# Nanobody changes against a YlxR domain-containing protein

The target is a YlxR domain-containing protein from Propionibacteriaceae.

Target sequence: MNPQRTCIGCRAVDDQTTLVRLVRQGVTVVDGTSPRLPGRGAYVHSHCLELAERRHAIRRAFGPGAELDPAARSVILRSGS

Starting nanobody, numbered sequentially rather than by an antibody scheme: QVQLVESGGGLVQPGGSLRLSCAASGSVGSIFLMGWYRQAPGEQRESVASMPSDGTTVYADSVKGRFTISRDNAKNTVALQMNSLKPEDTAVYYCHAVITQRGENRAYWGQGTQVTVSS

Predicted structure:
């Protein structure tokens, strides 16, 4: 059974494999799903990313100054992953 | 409890159309979001289309202009109209819903319906 994680956008619990794993590197938050990057992760459904941004969930998860990398944002939203 | 039931999958030729439907039944509270994911053999599951309760639609780039998501809130259903189908659209399509009950959000998944696009 895969670990269960909470999506920071919609706040629903779901299987980790259905979620994008976000990781903070410095001030920048990136997609740390594959390959799995080290560090504390926060999780989001790809189609909840904009909701997470509206709720300021990335800053809440990673602390002040944390910003989603614009390139990672584009890939997540464009590919639906 | 809540169950999601998909229907409408099948085998079609390239350029054809299919309409998938998903109905939520049971102790359905407030549906926050409904949408579709797909998974091809050997691939990770990917988002196809979604519609949060505010009616905003989100589509994967690979399906924009060809697929249309719609909801019937009175019947707690979501549909995916798939036009101009291509072989790369071949996958198991899963209905996904986030439902709010007593202030708690829970994700639900259907069992999947096979879509095969082959000449």
């Amino acid at each position: 059974m895969n670990p269960q994680r909470t999506c920071i956008g919609c706040r629903a619990v779901d299987d980790q494999t259905t979620l994008v794993r976000l990781v903070r590197q410095g001030v920048t938050v990136v997609d740390g799903t594959s390959p799995r990057l080290p560090g504390r992760g926060a999780y989001v459904h790809s189609h909840c990313l904009e909701l997470a941004e509206r709720r300021h969930a990335i800053r809440r998860a990673f602390g002040p100054g944390a910003e989603l990398d614009p390139a990672a944002r584009s890939v997540i939203l464009r590919s639906g992953s | 409890q809540v169950q999601l039931v998909e229907s409408g999958g099948g085998l079609v030729q390239p350029g054809g159309s299919l309409r998938l439907s998903c109905a939520a039944s049971g102790s359905v509270g407030s549906i926050f979001l409904m949408g579709w994911y797909r998974q091809a053999p050997g691939e990770q599951r990917e988002s196809v289309a979604s519609m949060p309760s505010d009616g905003t639609t989100v589509y994967a780039d690979s399906v924009k202009g060809r697929f249309t998501i719609s909801r019937d809130n009175a019947k707690n259903t979501v549909a995916l109209q798939m036009n101009s189908l291509k072989p790369e659209d071949t996958a198991v399509y899963y209905c996904h819903a986030v439902i709010t009950q007593r202030g708690e959000n829970r994700a639900y998944w259907g069992q999947g319906t096979q879509v095969t696009v082959s000449s």

All structures and effects on binding here are computed by a model, not measured.

## Step 1: Asp54→Ala

The binder with Asp54→Ala is a weaker predicted hit than the starting design. In CDR2, Asp54 forms a salt bridge with Arg54 on a target helix. Alanine has neither the charge nor the reach for this, which may explain why the model cannot place the variant reliably.

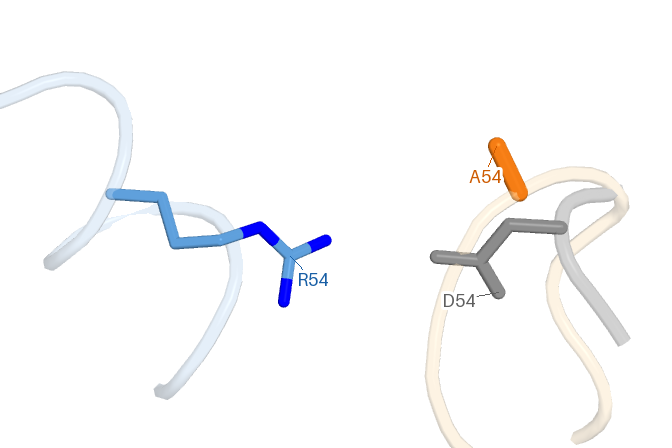
Asp54→Ala overlaid on the earlier pose, with the old side chain gray, the new one orange and target Arg54 blue. Only one of the repeated predictions is pictured each time, with dashes for its possible hydrogen bonds; a bond that most other predictions lack is treated as absent in the text.

## Step 2: Met34→Val

Per the model, binding moves upward after Met34→Val, and this becomes the best design so far. Neither side chain at this CDR1 position keeps in contact with the target, so the effect is probably indirect.

The binder shifts: its Leu33 meets target His45, its Val58 meets target Ser79, and its Arg45 forms a salt bridge with target Asp15. Meanwhile, binder Phe32 and Val98 lose their packing against target Leu51 and Ala12, respectively.

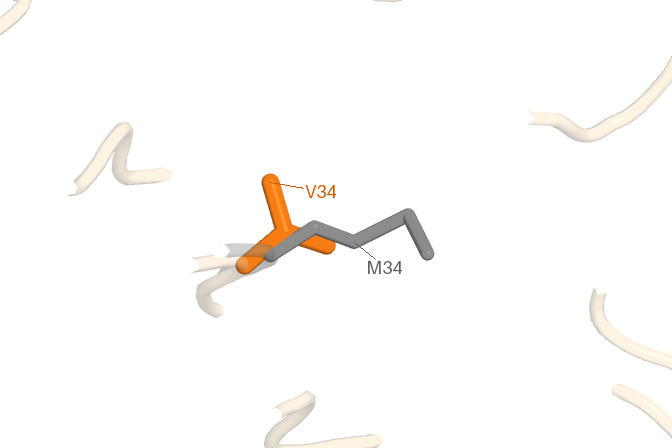
Met34→Val, with the old binder overlaid on the new pose and no target residue near enough to draw.

## Step 3: Asn105→Phe

The model's read on Asn105→Phe is probably a large loss in affinity against the best design so far. In CDR3, Asn105 hydrogen-bonds to the backbone of target Cys10 and rests against Cys10 and Ala12. The phenylalanine variant has no dependable bound pose, plausibly because the ring is bulkier and cannot supply that bond.

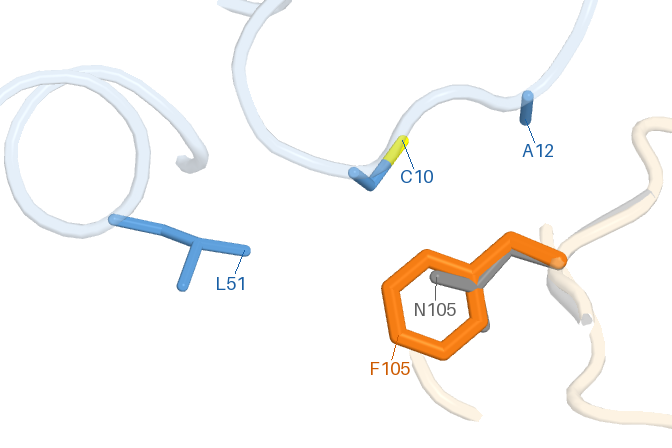
Asn105→Phe beside target Cys10, Ala12 and Leu51.

## Step 4: Val58→Met

Modeled here is Val58→Met, which appears to enhance binding and is carried forward. Valine at this CDR2 position touches target His47, Ser79 and Gly80. Methionine keeps those contacts and also reaches target Ser46 and Leu77. Its long, flexible side chain seems to fill the space better, although binder Trp109 loses its hydrogen bond to target Asp14.

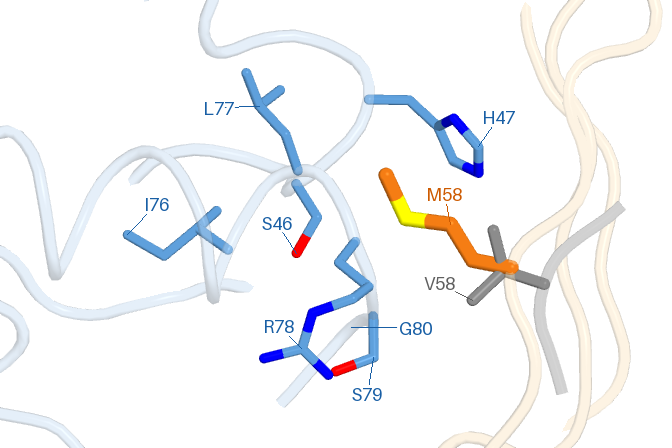
Val58→Met among target Ser46, His47 and Ile76 through Gly80.

## Step 5: Val98→Ile

The predicted grip of the Val98→Ile variant loosens relative to the best design so far. In CDR3, valine only grazes target Ala12, Asp14 and His45, and isoleucine brushes Cys10, Ala12 and His45 just as lightly.

The pose shifts, restoring the bond from binder Trp109 to target Asp14. However, binder Leu33, Pro52 and Met58 lose their packing with target His45, His47 and Ser46, respectively. The added bulk may nudge the binder out of its better fit.

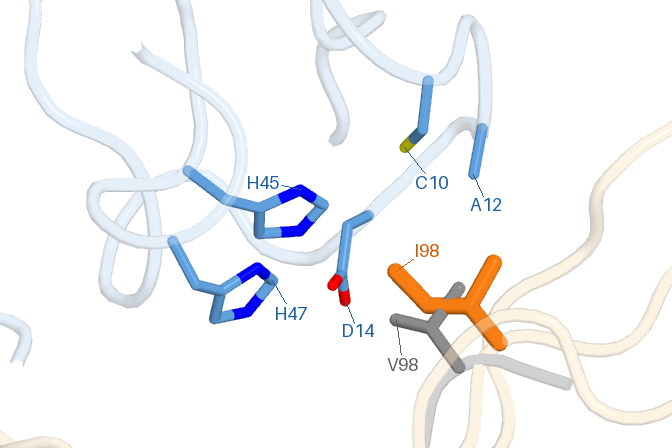
Val98→Ile near target Cys10, Ala12, Asp14, His45 and His47.

## Step 6: Met58→Ile

By the model's reckoning, the Met58→Ile variant is a weaker binder than the best design so far. Isoleucine still lies against target His47, Leu77, Ser79 and Gly80 but, like valine, misses Ser46. Both are shorter than methionine and branch near the backbone, suggesting that reach and flexibility matter here.

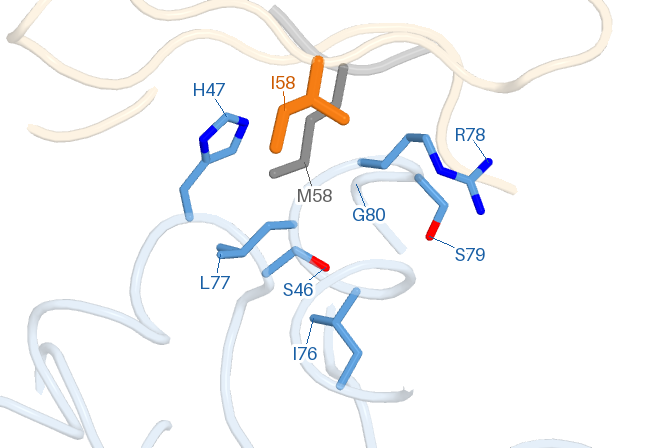
Met58→Ile among target Ser46, His47 and Ile76 through Gly80.

## Step 7: Val98→Ser

The binder with Val98→Ser is a much weaker predicted hit than the best design so far. Valine's light contacts with target Ala12, Asp14 and His45 hardly account for this, yet with serine the binder's placement becomes uncertain. Together with the isoleucine result, this suggests a site suited to a nonpolar side chain of valine's size.

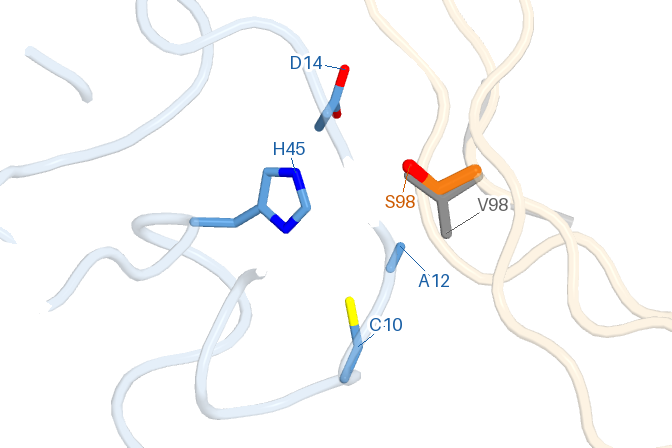
Val98→Ser overlaid on the earlier pose, near target Cys10, Ala12, Asp14 and His45.

## Step 8: Ala107→Ser

Per the model, binding moves sharply upward after Ala107→Ser, making this the best design so far. Alanine at this CDR3 position simply rests against Asp14 on a target strand. Serine adds a hydroxyl that hydrogen-bonds to this acidic residue with little extra bulk.

The pose also shifts. Binder framework residue Tyr37 now lies against target Ser46 and bonds to the backbone of Ser46 and His47. Binder Phe32, Leu33 and Tyr37 give up packing with target Cys48, His45 and Thr18, respectively, but the new bonds appear to outweigh this.

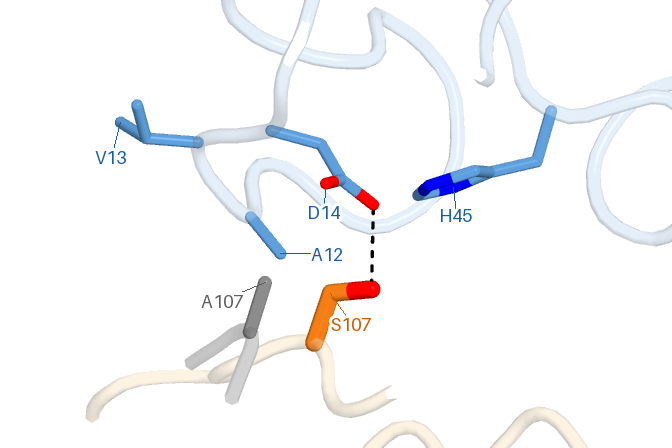
Ala107→Ser beside target Ala12, Val13, Asp14 and His45.

## Step 9: Gly35→Ser

The computed verdict on Gly35→Ser is probably a steep loss in affinity against the best design so far. Gly35 in CDR1 just brushes target His47, and with serine there the model finds no convincing pose. There may be no room for a side chain beside the histidine ring.

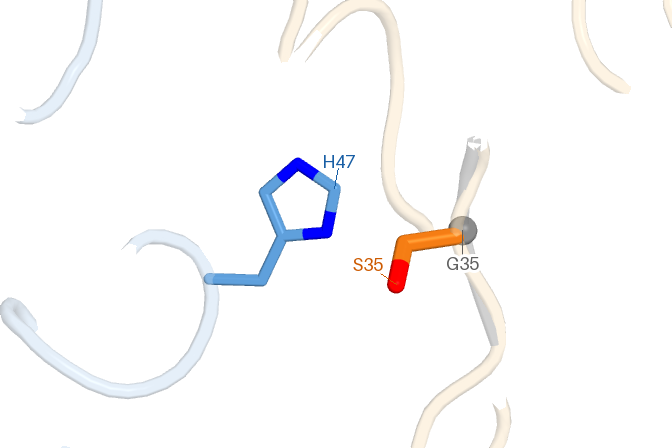
Gly35→Ser overlaid on the earlier pose, beside target His47.

## Step 10: His96→Tyr

As modeled, His96→Tyr appears to impair binding severely compared with the best design so far. In CDR3, His96 sits against target His45, whereas the tyrosine variant cannot be positioned with confidence. The larger ring may not fit this spot.

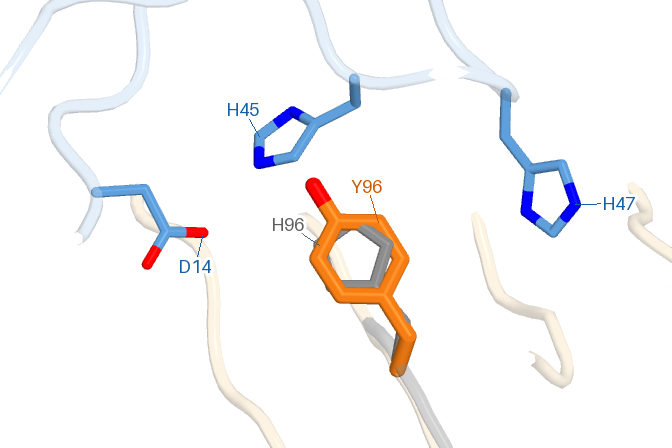
His96→Tyr overlaid on the earlier pose, near target Asp14, His45 and His47.

## Step 11: Gly35→Ala

The predicted grip of the Gly35→Ala variant is far looser than that of the best design so far. The new methyl group presses against target His47, which glycine only skims. Binder Phe32 gains contact with target Arg55, and binder His96 bonds to target His47. Binder Tyr37 trades packing for a hydrogen bond at target Ser46.

In return, binder Ser47 loses its bond to target His47, and binder Ala60 parts from target Arg78. Since serine also fares badly, crowding is the likely cause, and the added contacts do not make up for it.

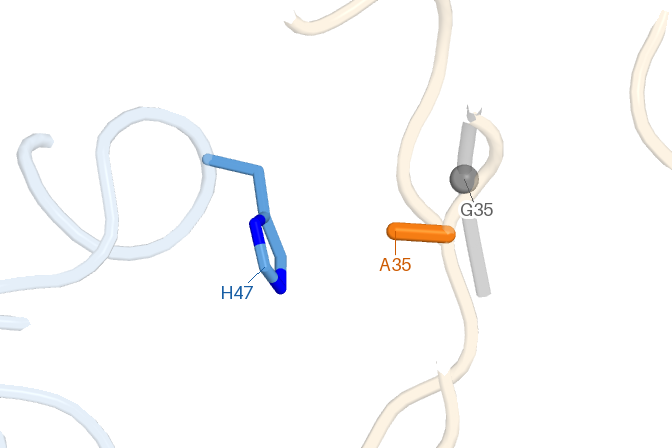
Gly35→Ala beside target His47.

## Step 12: Asp54→Phe

By the model's reckoning, the Asp54→Phe variant binds about as well as the best design so far, and it is not kept. By now, binder Asp54 has only marginal contact with target Arg54. Phenylalanine lies against target Leu51 and bonds to Arg54 through its own backbone, while binder Leu33 loses its packing with target His47. The ring may offset the losses with nonpolar contact that alanine is too small to offer.

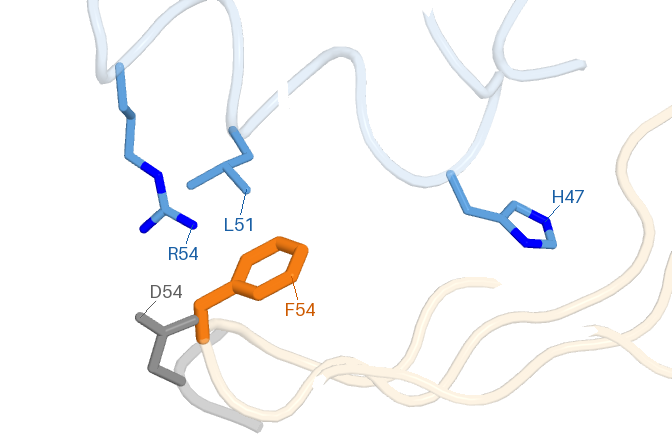
Asp54→Phe near target His47, Leu51 and Arg54.

## Step 13: Arg106→Val

The binder with Arg106→Val is a weaker predicted hit than the best design so far. Both side chains at this CDR3 position merely graze target Ala12, so the contacts do not explain the drop.

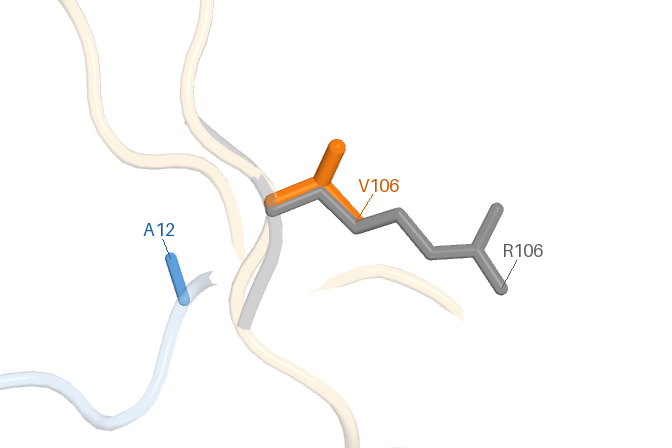
Arg106→Val near target Ala12.

## Step 14: Ser107→Asn

Per the model, binding after Ser107→Asn falls far below that of the best design so far. Asparagine bonds to target His45 and the backbone of Val13, but only leans on Asp14, without serine's hydrogen bond. Binder Asp61 also loses its bond to target Ser79. Alanine lacks the Asp14 bond too, so a compact donor for that residue seems to be what counts.

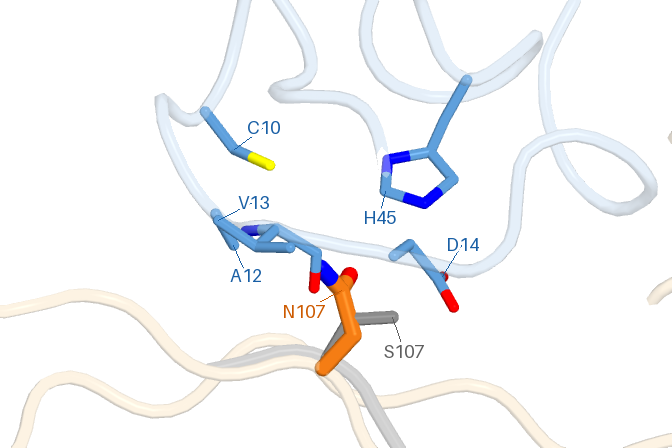
Ser107→Asn among target Cys10, Ala12, Val13, Asp14 and His45.

## Step 15: Leu33→Thr

The model's read on Leu33→Thr is probably a loss in affinity against the best design so far. In CDR1, leucine lies against target His47, while threonine makes no lasting contact. The shorter, more polar side chain presumably cannot cover the ring.

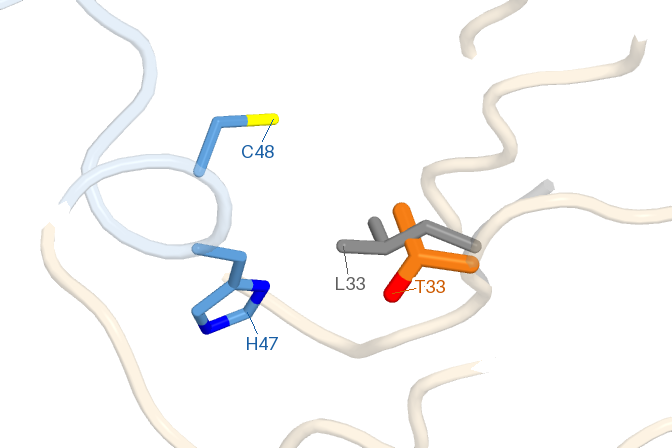
Leu33→Thr near target His47 and Cys48.

## Step 16: Ser50→Thr

The modeled Ser50→Thr change appears to weaken binding greatly relative to the best design so far. Serine at this CDR2 position touches target His47, and threonine keeps that contact while adding a hydrogen bond. The contacts alone do not explain the loss, though the extra methyl group may crowd the site.

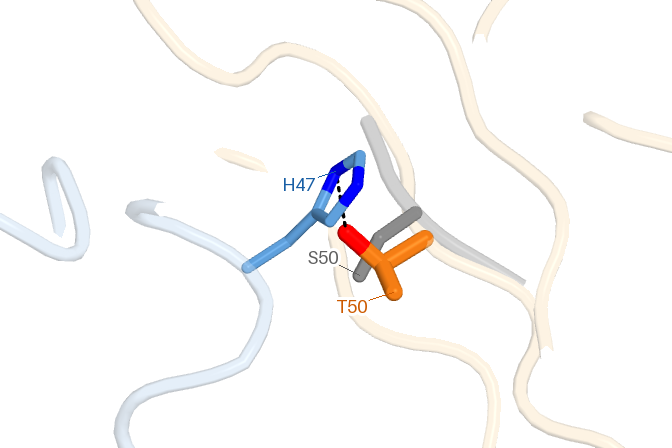
Ser50→Thr beside target His47.

## Met34→Val/Val58→Met/Ala107→Ser

The best design overall carries Met34→Val/Val58→Met/Ala107→Ser. It is predicted to bind far better than the starting nanobody, and the model is confident in its interface.

Final sequence: QVQLVESGGGLVQPGGSLRLSCAASGSVGSIFLVGWYRQAPGEQRESVASMPSDGTTMYADSVKGRFTISRDNAKNTVALQMNSLKPEDTAVYYCHAVITQRGENRSYWGQGTQVTVSS

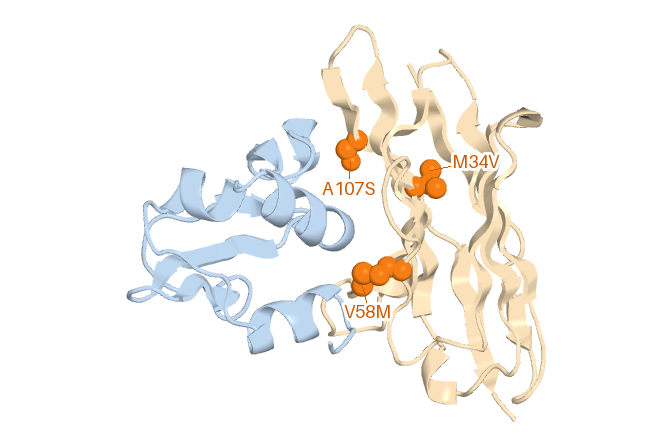
The whole final complex, with the target pale blue, the binder pale orange and the changed side chains as orange spheres.

## What this target wants from a binder

The predictions favor a close fit around target His47. Binder Leu33 and Ser50 lie against it, framework Tyr37 and Ser47 hydrogen-bond to it, and Gly35 appears to leave it room.

Along target Cys10 to Asp14, they favor well-placed hydrogen bonds: binder Asn105 to the Cys10 backbone, and binder Ser107 and Trp109 to Asp14. Nearby, they prefer the compact, nonpolar binder Val98 against target Cys10, and binder His96 against target His45.

Toward the target's C-terminus, they favor a long, flexible methionine at binder position 58, which ends up against target Glu50 and Leu77. Binder Glu46, Ala60 and Asp61 engage target Arg78 to Gly80, though no step tests them. Binder Val34 and Arg106 are also preferred despite little direct contact, while position 54 accepts aspartate or phenylalanine.

The binder changes to avoid, on these predictions, are added bulk at 35, 50, 96 and 105, shorter side chains at 33 and 58, alanine at 54, a larger or polar residue at 98, and a residue at 107 that gives up the hydrogen bond to target Asp14.